# Nanobody substitutions against a Methylicorpusculum winged helix-turn-helix domain

The target is a winged helix-turn-helix domain-containing protein from Methylicorpusculum sp.: MILFPPEFGLLEVLMLQVGRVVSKDKIAQCLSTDQKELGDNAIEVYIHRLRKRIKPYDANIRAVRGLRYMLESVAGG

The starting nanobody, numbered sequentially like the target, is: DVQLQASGGGSVQAGGSLRLSCVASQNISSNYVLGWYRQVPGSQRERVALIFLKITVYAGSVEGRFTISRDNAKNSIYLQMNNLKPEDSAVYYCRAATDRTYWGQGTQVTVSS

In silico complex, binder last:
């Protein structure tokens, strides 16, 4: 798949933490240095796009309590 | 510790092809995030391609021209680079990462117009 810098960096962070919860703060740390807090909607838009893009690869991004996310493998779809 | 050795760089004319290889000193299992990055002097190292499980990801700048692959039996990562452009000239680094990150020493790719 083809990704551009915000989404590429986000997916890389999730891959490195696969099966573990990643906080919004860690995501923001990886995506931008000029605005300390991206709007929550911006991160959710990136997550929504990534979730669609990774579905064919038997993977999912789970939303976890408190605006946290986890990349996971989905066996057998 | 994992040691990575990158090779396959060189000089090529625009439109040409190169294949980069990266050999790990020990088994690089499916839990490693494997990738290729590149850096031009004075710039930040940029992501070129990643492979993790069944997922392959490419930067938009290399769309349709580069292919990342792995050979688990040889503990190797590859980057096939086709239709090379002068802007692809850089030092290319392979990476293998879990909770710890390991980098190759880099291999120079130079594309002349």
């Amino acid at each position: 798949m083809i990704l551009f810098p915000p989404e590429f960096g986000l997916l890389e962070v999730l891959m490195l933490q696969v099966g573990r919860v990643v906080s919004k703060d860690k995501i923001a740390q990886c995506l931008s240095t000029d605005q300390k807090e991206l709007g929550d909607n911006a991160i959710e838009v990136y997550i929504h796009r990534l979730r669609k893009r990774i579905k064919p690869y038997d993977a999912n991004i789970r939303a976890v309590r408190g605006l946290r996310y986890m990349l996971e493998s989905v066996a057998g779809g | 510790d994992v040691q990575l050795q990158a090779s396959g760089g060189g000089s090529v004319q625009a439109g040409g092809s190169l294949r980069l290889s990266c050999v790990a000193s020990q088994n690089i299992s499916s839990n490693y995030v494997l990738g290729w990055y590149r850096q031009v002097p004075g710039s930040q190292r940029e992501r070129v391609a990643l492979i993790f499980l069944k997922i392959t990801v490419y930067a938009g700048s290399v769309e349709g021209r580069f292919t990342i692959s792995r050979d688990n039996a040889k503990n190797s990562i590859y980057l096939q680079m086709n239709n090379l452009k002068p802007e692809d000239s850089a030092v290319y680094y392979c990476r293998a990462a879990t909770d710890r990150t390991y980098w190759g020493q880099g291999t120079q790719v130079t594309v002349s117009s």

All structures and outcomes here come from computation, and no affinity has been measured.

## L50K, F52Y and Y58I

These three CDR2 substitutions are predicted to destabilize the complex severely. In the starting design, L50 rests against target F8 and E12, F52 covers target M15, V18 and L71, and Y58 lies along the target's N-terminal strand. The variant has no reliable modelled placement. Burying a lysine charge beside F8 could be costly, but the three changes cannot be separated.

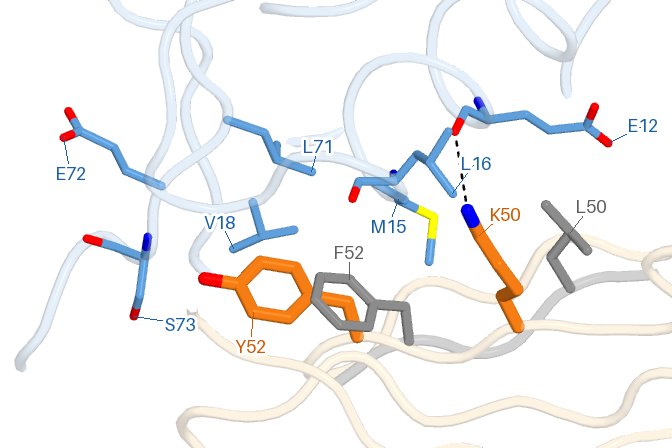
L50K and F52Y near target E12, M15, V18 and L71, with old side chains gray, new ones orange and target residues blue. Dashes in these pictures mark polar contacts in a single prediction; the discussion ignores those that don't recur across predictions.

## Y58I and R95Y

This pair is expected to reduce affinity relative to the starting design, still the incumbent. Binder Y58 makes backbone hydrogen bonds with target M1 and L3 and touches I2, whereas I58 only grazes F8. In CDR3, Y95 gives up the arginine's salt bridge to target E12 and merely brushes L16. The nanobody shifts, and its Y37 also loses a hydrogen bond to E12. Both the strand pairing and the polar bonds around E12 are disturbed, so either could be responsible.

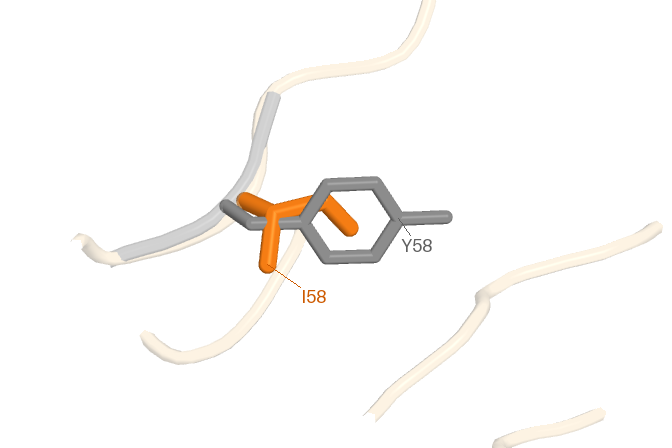
Y58I, with the old binder laid onto the new pose and no target residue close enough to draw.

## L50F and V57F

A large loss of affinity is predicted for these two phenylalanines. Binder V57 nestles among target M1, L3 and F8, and L50 meets the same F8. With both enlarged, no dependable binding mode emerges. The surface is hydrophobic, but it probably lacks room for two more rings.

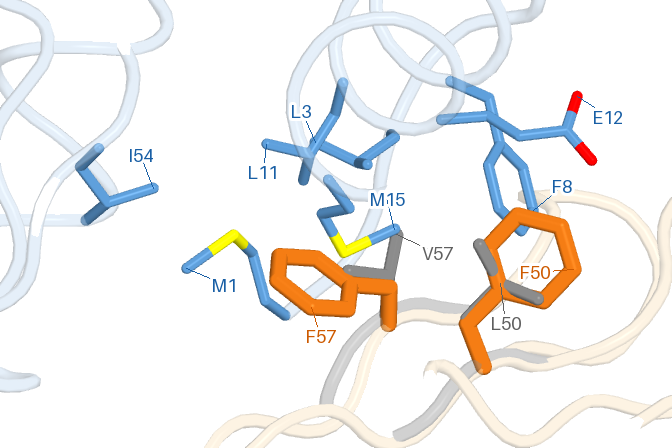
L50F and V57F beside target M1, L3, F8 and E12.

## T56P

Proline at this CDR2 position is predicted to be harmful. The backbone hydrogen bond to target M1 survives, and the ring adds a contact with target Y57, so the contacts do not explain the loss. Proline's restricted backbone may suit this stretch poorly.

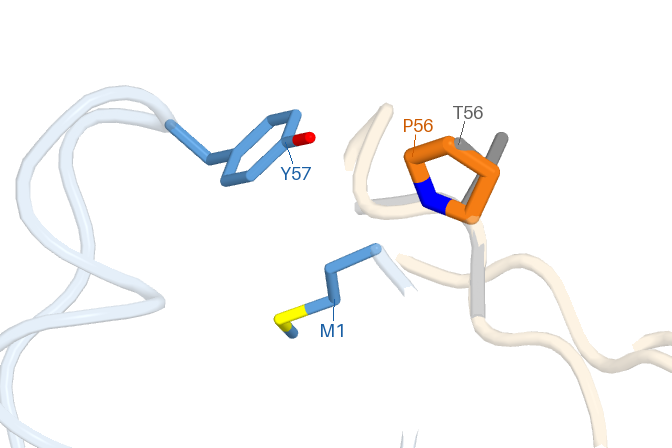
T56P with target M1 and Y57.

## A59E

A59E is predicted to be harmless, though no improvement, and is not kept. Binder residue 59, at the end of CDR2, touches target F8 as either alanine or glutamate. Presumably the base of the side chain supplies the contact while the carboxylate stays in solvent.

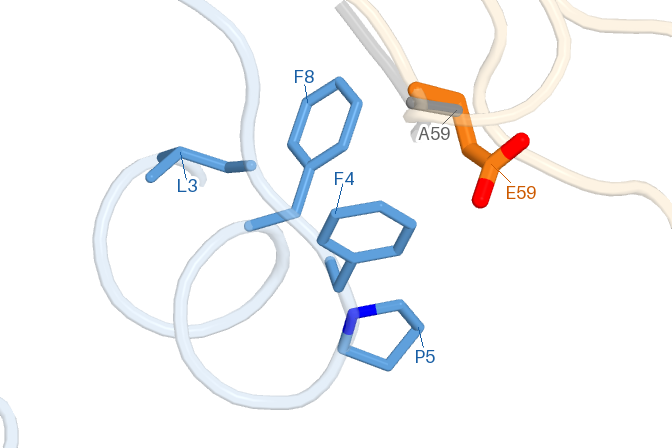
A59E near target L3, F4, P5 and F8.

## L50A, V57Y and Y58H

The combination is expected to reduce affinity sharply. The binder's contacts with target M1, L3 and F8 give way to an uncertain pose. Alanine removes most of the leucine next to F8, while tyrosine demands much more space than valine. Again a ring at 57 accompanies a large loss, although never on its own.

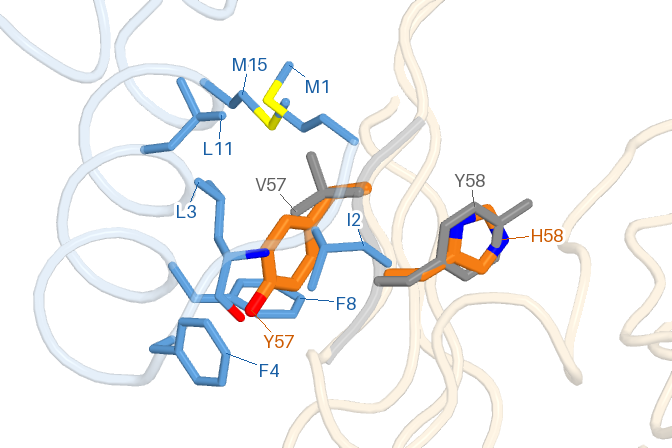
V57Y and Y58H near target M1, I2, L3 and F8, with the variant laid onto the earlier design's pose.

## Y58D

This substitution is predicted to stabilize the complex, and the variant becomes the incumbent. Binder D58 keeps the backbone hydrogen bonds to target M1 and L3, while target I2 loses contact with both this residue and framework E63. The gain is not evident from the contacts, but it suggests that the main chain matters more here than the aromatic ring.

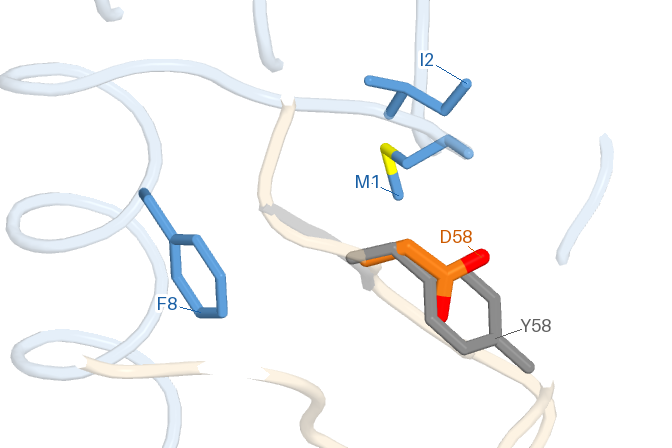
Y58D beside target M1, I2 and F8.

## F52Y and K54M

Against the new incumbent, this pair is predicted to be harmful. Binder Y52 still covers target M15 and V18 but no longer reaches L71. M54 forfeits the lysine's salt bridge to target D58 and only skims target Y57. The missing charge pair and a hydroxyl on a nonpolar patch are both plausible costs.

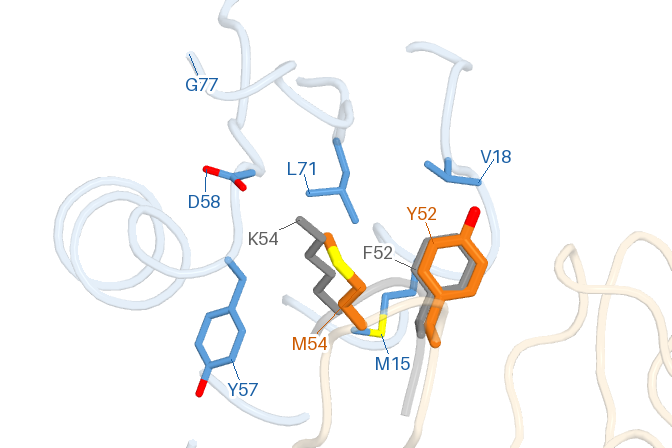
F52Y and K54M near target M15, V18, Y57, D58 and L71.

## F52M and L53R

Together these substitutions are expected to enhance affinity, and both are carried forward. Binder M52 holds target M15 and V18 while letting go of L71. The larger change is at 53, where leucine hardly reaches target S73. Arginine lies along V18, S73, V74 and A75 and hydrogen-bonds to the S73 backbone. Its long, polar-tipped chain seems suited to the target's C-terminal stretch, although M52 may share the credit.

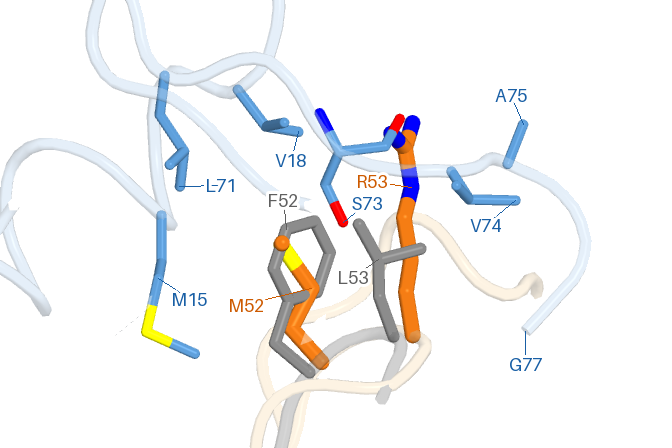
F52M and L53R with target M15, V18, S73, V74 and A75.

## T56I and D58Y

Predicted affinity is essentially unchanged by this pair, so the incumbent stays. Both binder positions keep their backbone hydrogen bonds to the target's N-terminal strand. Y58 and E63 regain target I2, and K54 sits more closely against target D58. Since tyrosine reverses an earlier gain, isoleucine may be compensating, but it is not tested alone.

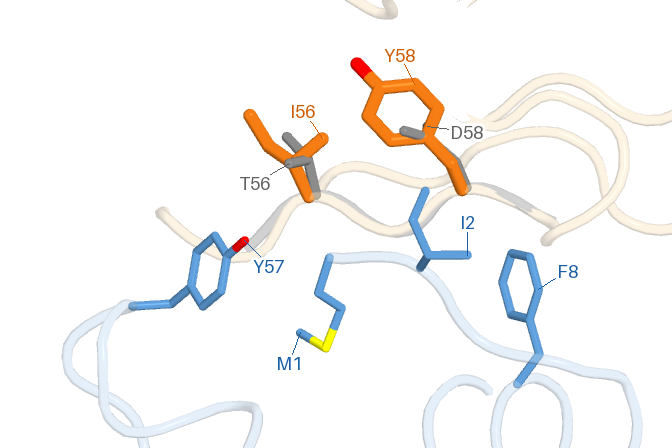
T56I and D58Y near target M1, I2, F8 and Y57.

## L50W, R53W and K54M

This variant is predicted to be very harmful. In the incumbent, L50 fits against target F8, E12 and M15, R53 bonds to the S73 backbone, and K54 pairs with target D58. After substitution, the nanobody cannot be placed with confidence. Two useful-looking polar groups go just as two bulky indoles arrive, leaving several possible causes.

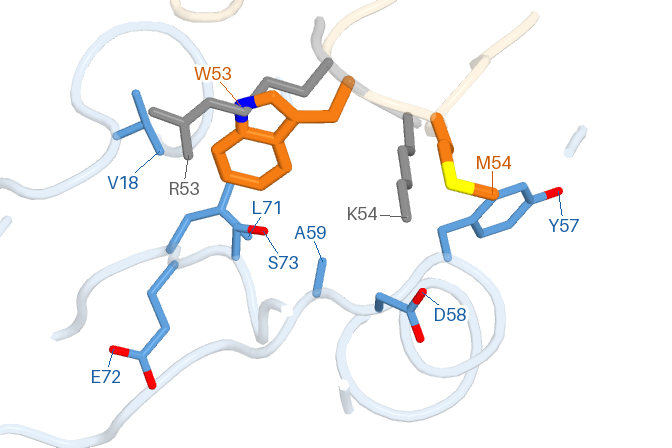
R53W and K54M near target V18, D58, L71 and S73.

## V33M

Methionine at this CDR1 position is predicted to be neutral and is not adopted here. It keeps the valine's contacts with target M15 and L16 and extends to E12. Framework R47 also picks up target G9 and a salt bridge to D34. The helix face evidently has room for a longer side chain, but the added contacts bring no clear benefit.

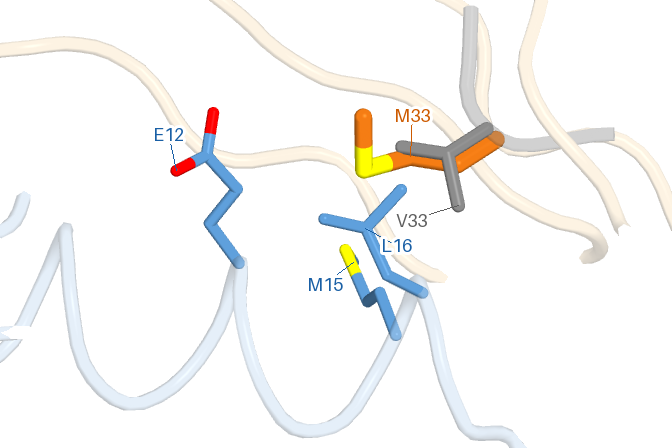
V33M against target E12, M15 and L16.

## S30E and D58Y

These substitutions are predicted to destabilize the complex. In the incumbent, CDR1 S30 touches target G76 and hydrogen-bonds to its backbone, whereas E30 finds no lasting partner. Y58 and E63 recover target I2, as before. The lost serine bond may matter, but undoing Y58D could also account for the decline.

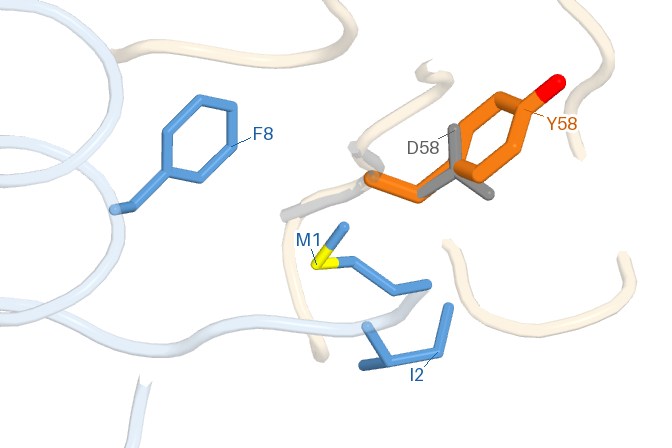
D58Y beside target M1, I2 and F8.

## T56N, V57I and A59P

Affinity is expected to fall steeply with this trio. The original residues bond to the backbone of target M1 and fit around L3 and F8, and the variant has no trustworthy pose. Isoleucine may crowd the valine's site, or proline may distort the paired segment. Neither effect is isolated from that of T56N.

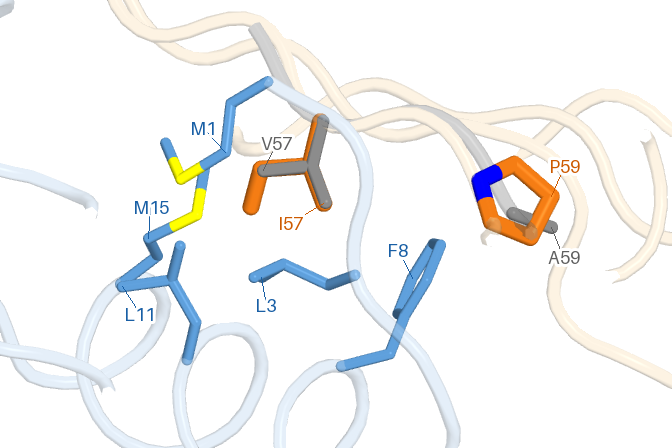
V57I and A59P near target M1, L3, F8 and L11.

## S30D, R53P and A59G

Strong destabilization of the complex is predicted here. Neither binder D30 nor P53 stays in contact with the target, so the hydrogen bonds to the G76 and S73 backbones vanish. G59 only brushes target I2, L3 and F8, and binder R47 gains a contact with G9. Releasing the target's C-terminal stretch while trimming the contact with F8 probably explains the loss.

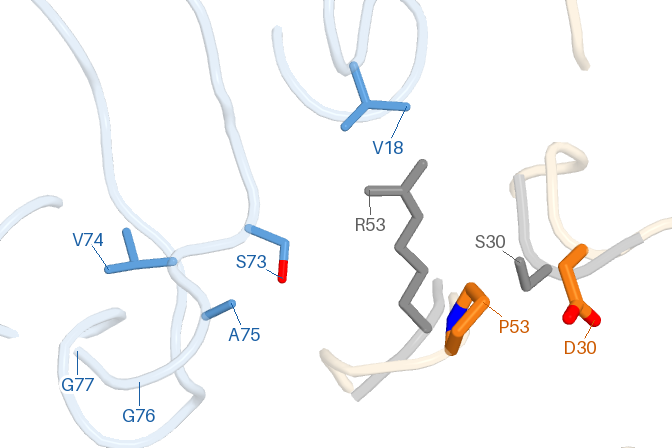
S30D and R53P near target V18, S73, A75 and G76.

## S30Y and L50T

The pair is expected to reduce affinity. Binder Y30 lies against target G76 and G77 but lacks the serine's hydrogen bond. T50 keeps F8 and gains a hydrogen bond to E12, yet loses M15. That new polar bond apparently does not repay what the two positions give up.

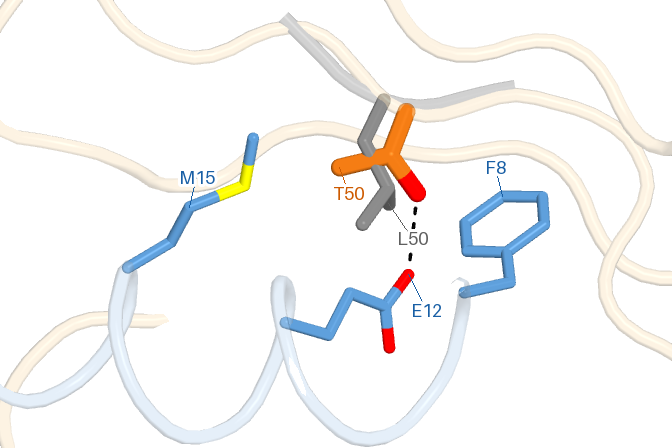
L50T with target F8, E12 and M15.

## V57A

This small substitution is predicted to destabilize the complex severely. Valine fills the space among target M1, L3 and F8, and with alanine no convincing pose remains. Here the cause is a single position. The two methyl groups probably anchor the CDR2 segment, and valine's preference for extended backbone may help as well.

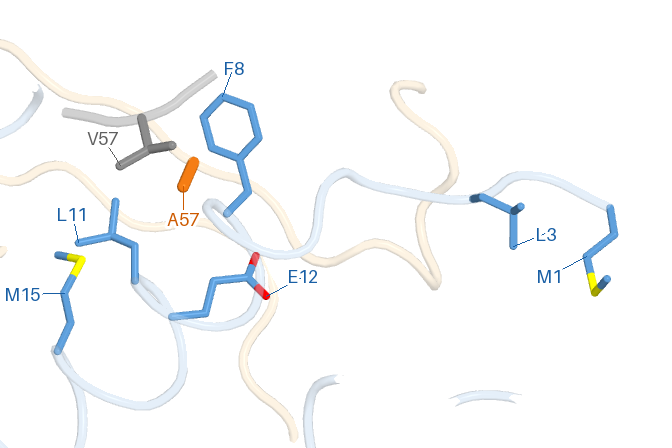
V57A among target M1, L3, F8 and L11.

## V33M, M52L and T56I

The three together are predicted to be helpful and enter the incumbent. Binder M33 spans target E12, M15 and L16, L52 keeps M15 and V18, and I56 preserves the backbone bond to M1. Nearby, binder I55 gains target L71 and K54 draws against target D58. V33M and T56I each appeared in a neutral variant, which makes the less flexible leucine a tempting explanation, but the gain may need the combination.

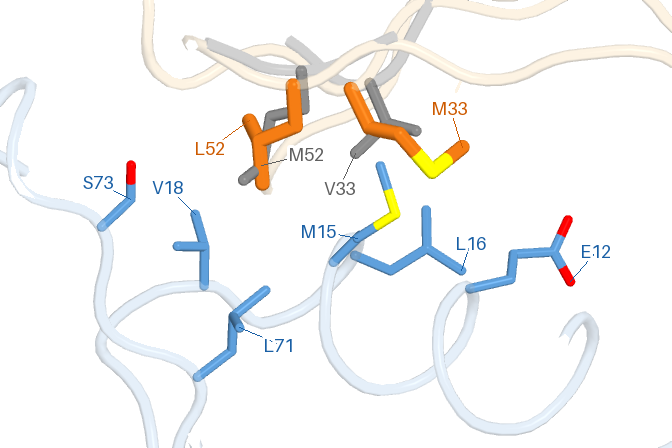
V33M and M52L near target E12, M15, L16 and V18.

## D99E

No appreciable change in affinity is expected from D99E, and the incumbent keeps aspartate. Either acid at this CDR3 position forms a salt bridge with target R20, whose flexible side chain can probably accommodate the extra methylene.

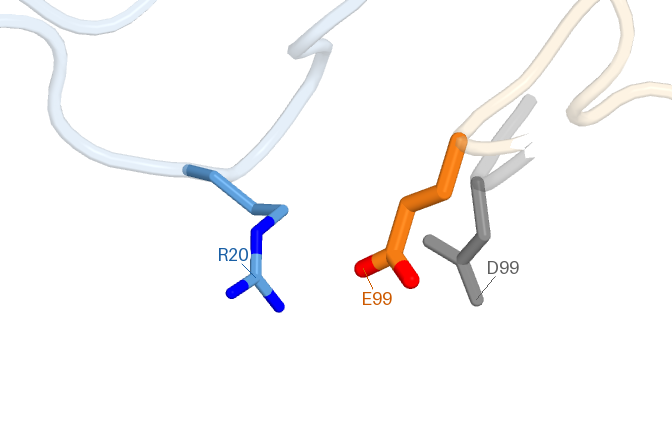
D99E with target R20.

## The final design

The best design carries V33M, F52L, L53R, T56I and Y58D and is predicted to bind far better than the start, with a confidently modelled interface.

Its sequence is: DVQLQASGGGSVQAGGSLRLSCVASQNISSNYMLGWYRQVPGSQRERVALILRKIIVDAGSVEGRFTISRDNAKNSIYLQMNNLKPEDSAVYYCRAATDRTYWGQGTQVTVSS

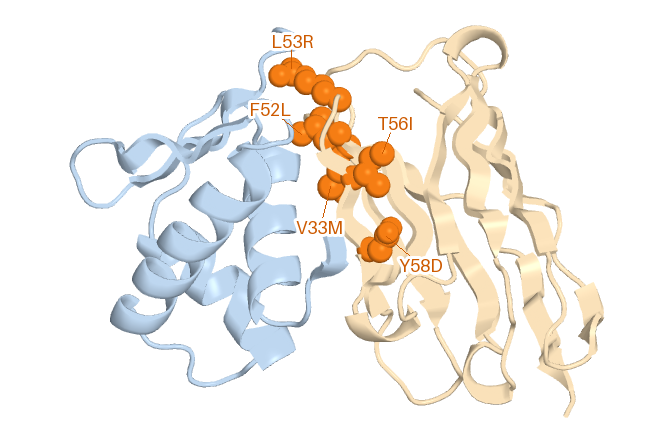
The whole final complex, with the target pale blue, the binder pale orange and side chains that differ from the start as orange spheres.

## What this target wants from a binder

The predictions favor a CDR2 that pairs with the target's N-terminal strand, through backbone bonds from binder residues 56 and 58, and framework G60, to target M1 and L3. Isoleucine at 56 and aspartate at 58 suit this arrangement. Position 59 accepts alanine or glutamate.

Binder V57, set among target M1, L3, F8 and L11, is the clearest side-chain requirement. Alanine alone is predicted to be very harmful, and larger residues appear only in much poorer combinations. Every variant replacing L50 also fares worse, though always with other changes. Moderately sized aliphatic side chains are favored over the rest of the helix face, with methionine or valine at 33 and leucine or methionine at 52 covering target M15, L16 and V18.

Around this core, the favored designs keep binder Y37, R47 and R95 bonded to target E12, K54 paired with target D58, an acid at 99 facing target R20, and R53 along target S73 and A75. Support for these comes from modelled contacts and combined substitutions, so their individual worth is uncertain.

The predictions argue against rings at 50 or 57, shrinking V57, proline within CDR2, and giving up the salt bridges or S30. Extra contacts alone do not reliably improve predicted affinity.